# Nanobody recognition of a DUF4019 domain-containing protein

The target is a DUF4019 domain-containing protein from Gammaproteobacteria.

Target sequence: MKKLFLILTLCVSSAVWANGDSGSGAAKEWLNIVDAGNYIESWKKADSFFKSQLTESKWDAALKGVRAPLGKVISRSELSSKAHSSLPGAPDGEYLVIQYQTEFSNKKTSIETLTLSKSSGQWLPVGYFIK

Starting nanobody, numbered sequentially along the chain: QVQLVESGGGSVQPGESLRLSCQASGRNFGIIGMAWYRQAPGKQRELVARIWSDGSTEYGDSAWGRFTISRDNTRNTVYLQMTSLNVEDTAVYYCNGEVLSRGPILIFRDYWGRGTQVTVSS

In silico complex, binder last:
Amino acid sequence: MKKLFLILTLCVSSAVWANGDSGSGAAKEWLNIVDAGNYIESWKKADSFFKSQLTESKWDAALKGVRAPLGKVISRSELSSKAHSSLPGAPDGEYLVIQYQTEFSNKKTSIETLTLSKSSGQWLPVGYFIK
Amino acid sequence: QVQLVESGGGSVQPGESLRLSCQASGRNFGIIGMAWYRQAPGKQRELVARIWSDGSTEYGDSAWGRFTISRDNTRNTVYLQMTSLNVEDTAVYYCNGEVLSRGPILIFRDYWGRGTQVTVSS
């Protein structure tokens, strides 16, 4: 009786996590960190694969070079969100590739691509670039 | 692919100056840093100077105070201004580019030019 109740409690906990664990929500949270210029924090909040590619300081330098000339975000609209089970150069897994059309104060039209992985149990970034 | 092409090498006398250039070209790349390395005969390749995309720089011991790295972002070109050259500066100078892929997955790669010879002799 009490052991079966513990099993049901675990099922309820899983349902709560599903409601708060959207890839789109995780992407917005991470982009807020980037938009604030907190590039070191954006590295710390990324997936372990992302962190294996370059150091914290190299990432900070890279994003300063990319984002500073663009200025602040004026608007950002999601263009697409596509699930993948594999991506070139990465292990098979659960991925979400999200593209945004973004206006920056110094550039009217840009495309941001943010890729999340769920390998850790949470949607965490494994790639980000702007065109 | 990213291609790096060095130019500006040659033969000079001690005390003279040279300016090396490295032009980057290619598709689907985001250069985060460019550097000059050199390799003298019988020695290991060593860092001379590096410039990051945010404009910050690093210098190797051999270059400190005499060499200056700079970047022209409009031409995707980095320069190494070398002054007060001496015989010990004789080497092949290589351009290096550190690149993040412009794809869904963050992929870090190094690219190297073929090098340009600098010869300092009296």
């Amino acid at each position: 009786m009490k052991k079966l109740f513990l099993i049901l409690t675990l099922c309820v906990s899983s349902a709560v996590w599903a409601n708060g664990d959207s890839g789109s929500g995780a992407a917005k949270e991470w982009l807020n960190i980037v938009d604030a210029g907190n590039y070191i924090e954006s590295w710390k909040k990324a997936d372990s694969f992302f962190k294996s590619q370059l150091t914290e300081s190299k990432w900070d330098a890279a994003l300063k070079g990319v984002r500073a000339p663009l200025g602040k975000v004026i608007s950002r609209s999601e263009l697409s969100s596509k699930a993948h089970s594999s991506l070139p150069g990465a292990p098979d897994g659960e991925y979400l590739v999200i593209q945004y059309q973004t206006e920056f104060s110094n550039k009217k039209t840009s495309i941001e691509t943010l890729t999340l992985s769920k390998s850790s149990g949470q949607w965490l970034p494994v790639g980000y670039f702007i065109k | 692919q990213v291609q790096l092409v060095e130019s500006g090498g040659g033969s000079v006398q001690p005390g003279e100056s040279l300016r090396l250039s490295c032009q980057a070209s290619g598709r689907n790349f985001g250069i985060i840093g460019m550097a000059w390395y050199r390799q003298a005969p019988g020695k290991q390749r060593e860092l001379v100077a590096r410039i990051w995309s945010d404009g910050s720089t690093e210098y190797g011991d051999s270059a400190w105070g005499r060499f200056t790295i700079s970047r022209d972002n409009t031409r995707n070109t980095v320069y190494l201004q070398m002054t007060s050259l001496n015989v010990e500066d004789t080497a092949v100078y290589y351009c290096n580019g550190e690149v993040l892929s412009r794809g869904p997955i963050l992929i870090f790669r190094d690219y190297w030019g073929r090098g340009t010879q600098v010869t300092v002799s009296s």

All structures and changes in binding described here come from prediction, not measurement.

1. The first variant carries R102Y in the binder's CDR3, where arginine only grazes target F129. The change is predicted to decrease affinity sharply. No reliable complex emerges, and so light an original contact does not explain the loss.

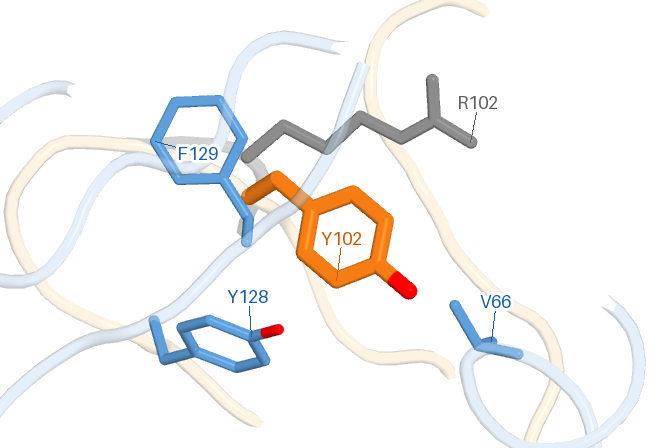
R102Y is shown near target V66, Y128 and F129, with the old side chain gray, the new one orange and target residues blue. These views use one predicted model apiece and draw its polar contacts as dashes; some don't hold up in repeat predictions, and the text doesn't count them.

2. I32L alters a CDR1 residue resting against target A62, and R102W replaces the arginine beside target F129. If both are made, the binder is expected to bind much worse. Its placement is uncertain, and this variant cannot apportion the damage between the mutations.

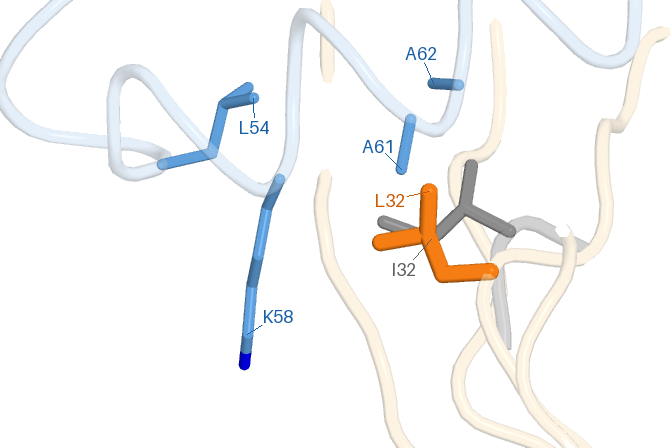
The I32L site is shown with target L54, K58, A61 and A62.

3. I32L is next made alone, again at the contact with target A62. Its computed effect is unfavorable for binding, and the complex is poorly defined. Since leucine and isoleucine are isomers, the position of the branch probably matters against this helix.

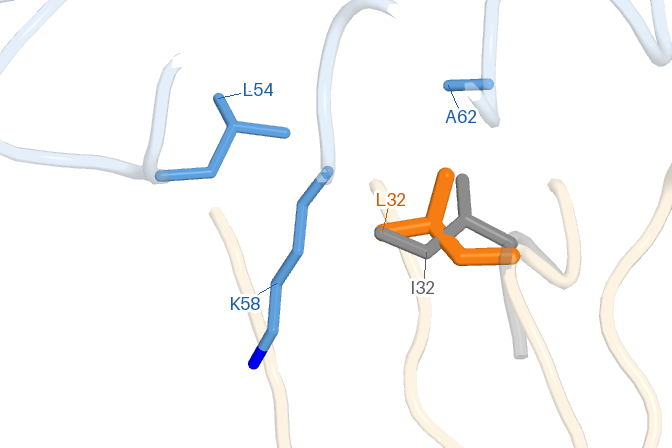
I32L is shown with target L54, K58 and A62.

4. I107T changes a CDR3 residue that skims target Q53, P88 and G89. This variant is predicted to be the stronger binder and becomes the baseline. Threonine keeps only the light touch on Q53. Elsewhere, binder F29 gains contacts with target W59, L63 and V66, while binder W52 leaves target A61, binder P104 leaves target V97, and binder F108 loses its backbone hydrogen bond to Q53. A small polar group may suit this little-buried site, although the gain could also come from the shifted fit.

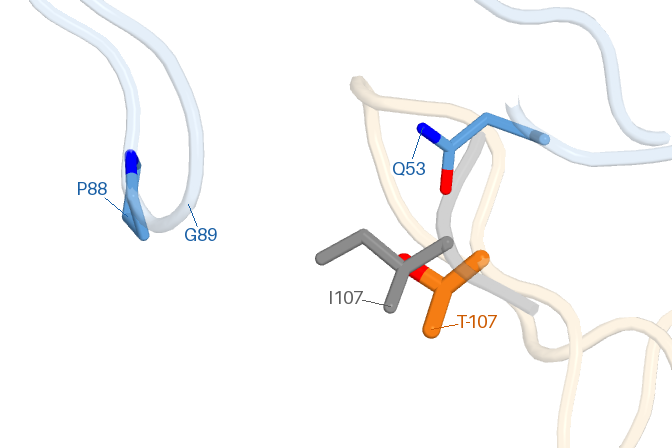
I107T is shown with target Q53, P88 and G89.

5. I105L alters the CDR3 side chain lodged among target F49, L87, A90 and V126. Adding it should make binding tighter, according to the prediction, and it is carried into the baseline. Leucine retains those partners and also reaches target G89. Branching farther from the backbone apparently fills this nonpolar pocket better.

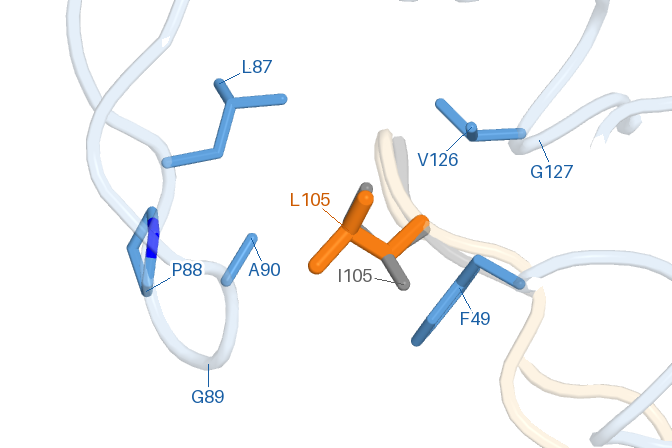
I105L is shown with target F49, L87, P88, G89, A90, V126 and G127.

6. R102W is now made alone, in a baseline whose arginine lies against target F129 and K131. The model gives much looser binding and no dependable complex. A rigid indole may be unable to follow the surface as the long, flexible arginine does.

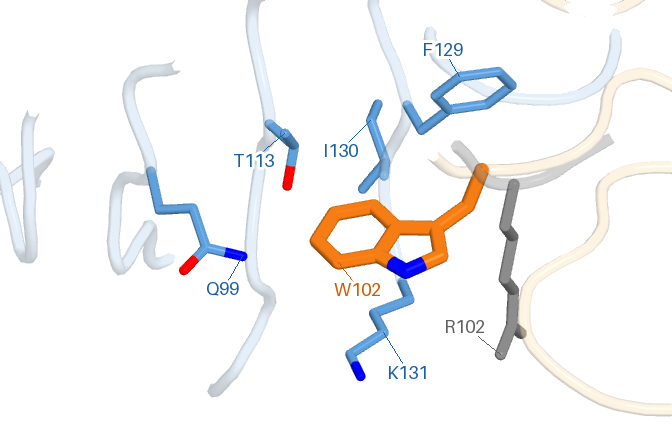
R102W is shown with target Q99, T113, F129, I130 and K131.

7. G103S adds a side chain where the binder brushes target F129, while L105R replaces the leucine in the pocket around target F49 and V126. Together they are predicted to decrease affinity greatly, leaving the binding mode unresolved. Burying a charge would be costly, and losing glycine could strain the loop, but neither effect is isolated.

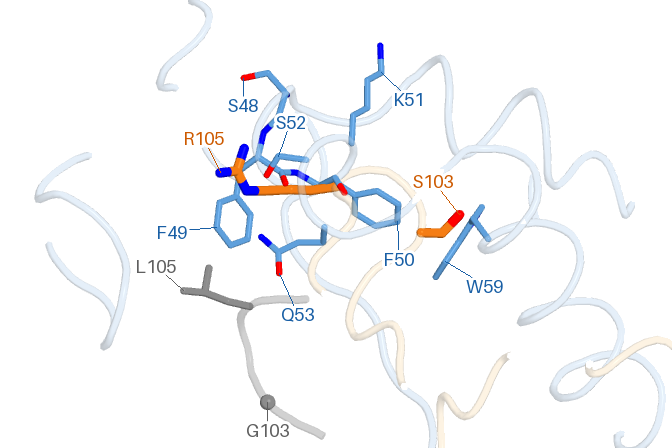
L105R and G103S, laid onto the earlier design's pose, are shown with target S48 through Q53 and W59.

8. I32H replaces the isoleucine that now meets target K58 and A62. With this mutation, the binder is expected to bind far worse, and it finds no convincing placement. Histidine is flat and polar, and its result joins that of leucine in suggesting a need for isoleucine's particular shape.

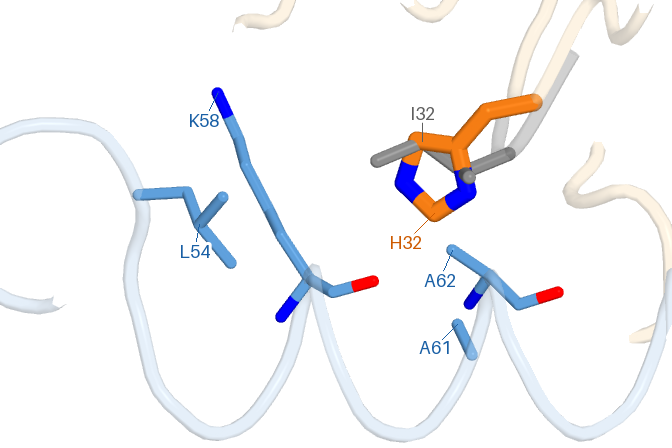
I32H is shown with target L54, K58, A61 and A62.

9. S101I changes a CDR3 serine with no persistent target contact. The computed effect is strongly unfavorable, and the complex cannot be modelled with confidence. Contacts offer no explanation, though a bulky, β-branched residue might distort the loop.

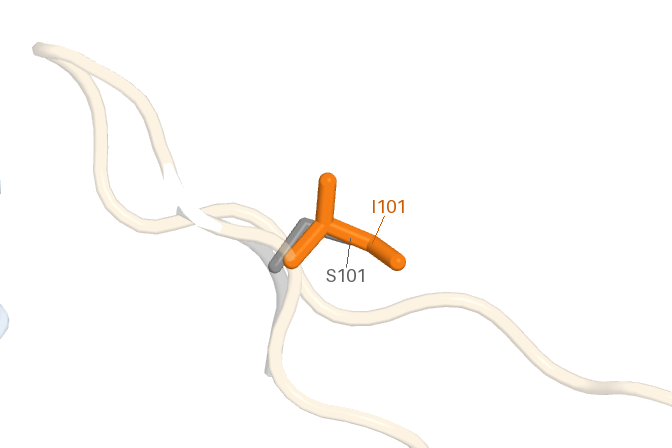
S101I is shown, with no target residue close enough to draw.

10. F29V shrinks a CDR1 ring that lies against target W59, L63, V66, Y128, F129 and I130, and D54G removes a CDR2 side chain touching target K64. The variant is predicted to bind more weakly than the baseline. Valine holds no lasting contact, and glycine only skims target G65. Binder S53 loses its hydrogen bond to the backbone of target A61, and binder R50 approaches the like-charged target K58. Loss of the aromatic packing is a plausible cause, but either mutation may contribute.

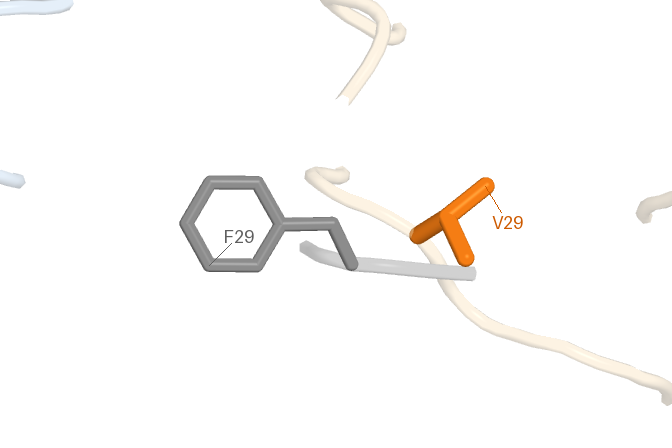
F29V is shown with the old binder laid onto the new pose and no target residue close enough to draw.

11. P104L replaces a CDR3 proline that rests on target L87 and makes a backbone hydrogen bond to target T115. The model indicates that it should make binding weaker. The hydrogen bond survives, but leucine meets target V97 instead of L87. Binder R102 also loses target K131, and binder L105 loses target G89. Proline probably holds the loop in a shape that positions its neighbors.

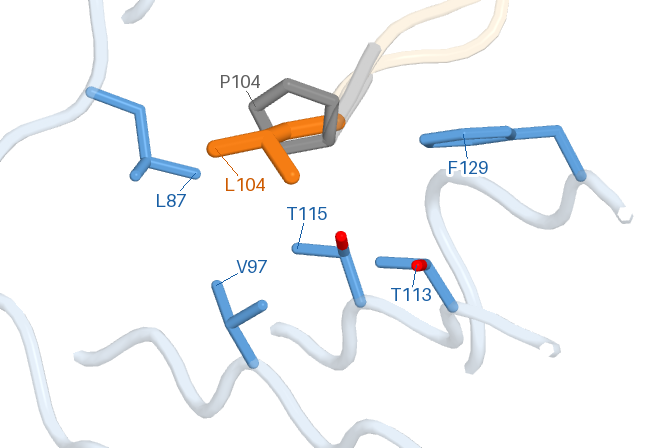
P104L is shown with target L87, V97, T113, T115 and F129.

12. The same P104L mutation, beside target L87, is paired with L106F. Binder L106 contacts target F50, Q53 and L54, and its backbone hydrogen-bonds to that of target V126. The pair gives much looser predicted binding, with no trustworthy complex. The loss exceeds that from P104L alone, suggesting that a ring crowds position 106, at least in this combination.

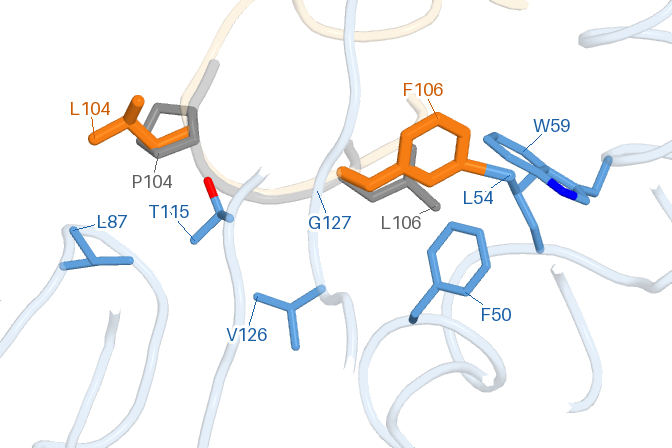
L106F and P104L are shown with target F50, L54, W59, L87, T115, V126 and G127.

13. D54M replaces the binder's aspartate beside target K64. This change decreases the computed affinity. Methionine reaches target P69, while binder F29 parts from target W59, L63 and V66, and binder R50 again nears target K58. Both variants lacking the aspartate bring these positive charges together, so it may help to orient CDR2.

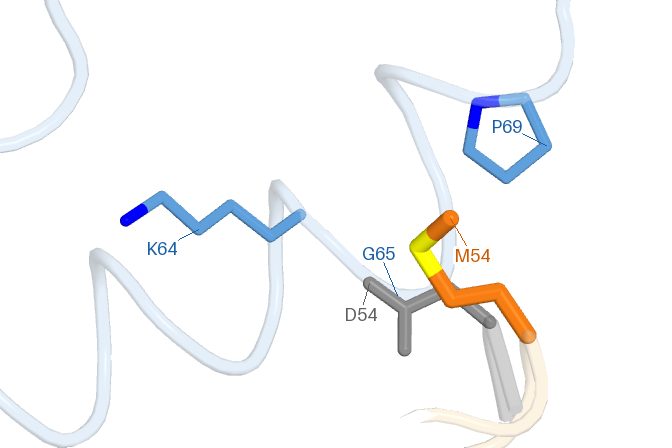
D54M is shown with target K64, G65 and P69, the old binder laid onto the new pose.

14. R102L puts an aliphatic residue in place of the arginine against target F129 and K131. If it is made, the binder is predicted to bind much worse, with no settled orientation. Tyrosine, tryptophan and leucine all fare badly, so hydrophobic bulk seems no substitute for arginine's reach and charged tip.

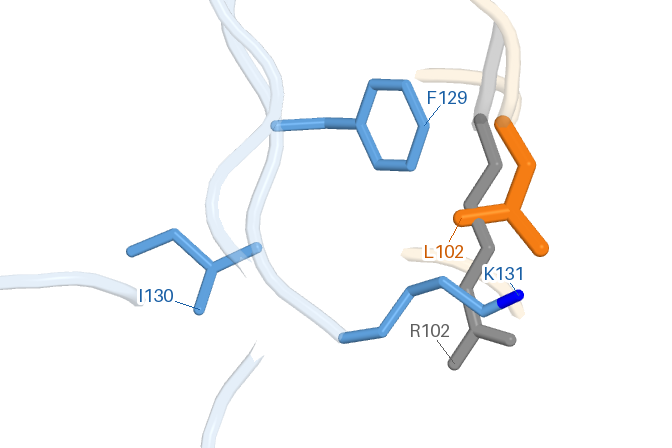
R102L is shown with target F129, I130 and K131.

15. F108Q replaces a CDR3 ring in glancing contact with target Q53, L54 and K58. Its predicted effect is highly unfavorable, and no credible complex forms in the model. The sparse contacts say little about why, but nonpolar character here may support the loop or shield L54.

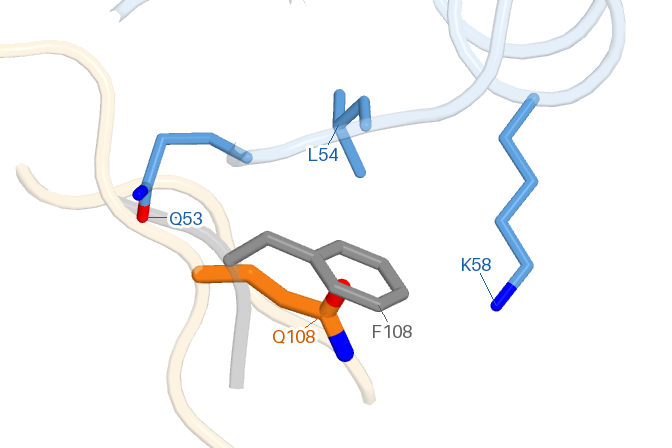
F108Q is shown with target Q53, L54 and K58.

16. N28V changes a CDR1 residue with no regular target partner, and F108L changes the ring that skims target Q53, L54 and K58. This variant is predicted to be much the stronger binder, and both mutations enter the baseline. V28 still has no steady contact, whereas L108 settles against target L54 and binder L106 gains target W59. Binder W52 leaves target K58, and binder S53 loses its hydrogen bond to target A61. Leucine may fit more closely than phenylalanine while staying nonpolar, unlike glutamine, but the credit cannot be separated from N28V.

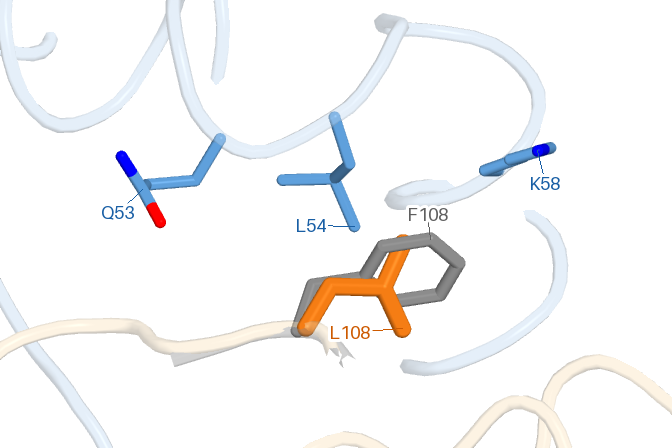
F108L is shown with target Q53, L54 and K58.

17. S53R lengthens a CDR2 residue that now just touches target A61. Adding it should make binding far weaker in the model. Arginine reaches target G65 and V66, and binder W52 and D54 gain contact with A61, but binder F29 loses target W59, V66 and Y128. The long side chain apparently wins peripheral contacts at the expense of aromatic packing.

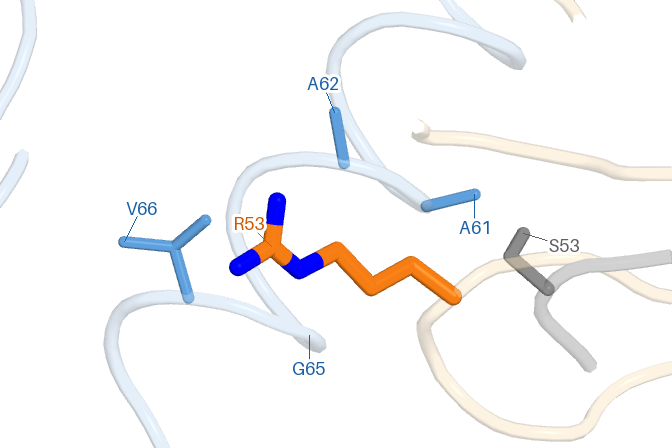
S53R is shown with target A61, A62, G65 and V66.

18. T107Q replaces the binder's threonine, which lightly touches target Q53. Predicted binding holds about steady, and the baseline keeps threonine. Glutamine makes the same faint contact, consistent with an exposed position that accepts either polar residue.

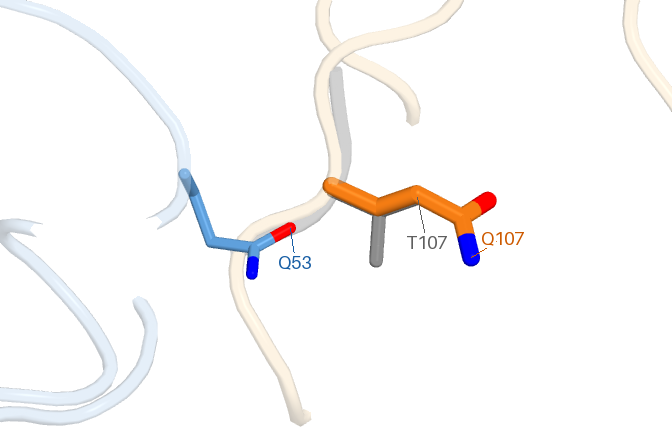
T107Q is shown with target Q53.

The best design combines N28V, I105L, I107T and F108L. It has a confidently modelled interface and is predicted to bind far better than the starting nanobody.

Final sequence: QVQLVESGGGSVQPGESLRLSCQASGRVFGIIGMAWYRQAPGKQRELVARIWSDGSTEYGDSAWGRFTISRDNTRNTVYLQMTSLNVEDTAVYYCNGEVLSRGPLLTLRDYWGRGTQVTVSS

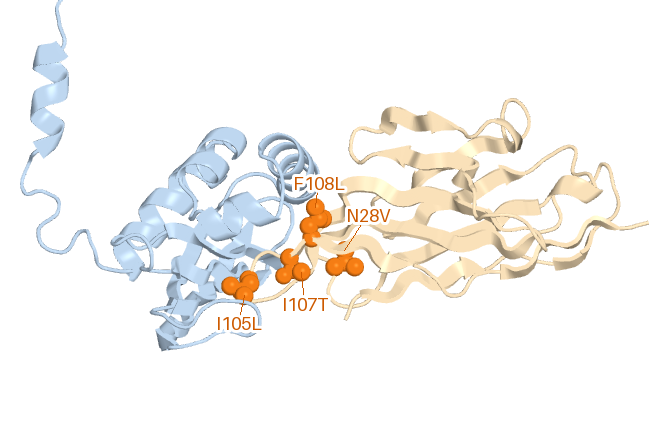
The final complex is shown with the target pale blue, the binder pale orange and the side chains that differ from the start as orange spheres.

The predictions favor a binder that covers the target's nonpolar surface with closely fitted side chains. In CDR3, leucine at 105 fills the pocket of target F49, L87, A90 and V126, while leucines at 100, 106 and 108 gather around target L54. Backbone hydrogen bonds from binder P104 to target T115 and from binder L106 to target V126 secure the loop, and binder E98 forms a salt bridge with target K58. In CDR1, the preference is for an aromatic residue at 29, against target W59, V66 and Y128 through I130, and for isoleucine at 32, against target K58 and A62.

The predictions also favor keeping the binder's arginine at 102, proline at 104 and aspartate at 54, with a polar residue at 107. They argue against replacing the serines at 53 and 101 with bulky residues, placing hydrophobic groups at 102 or glutamine at 108, and gaining edge contacts that pull binder F29 from its site. Arginine at 105 and phenylalanine at 106 also look unpromising, although each appears only alongside another mutation.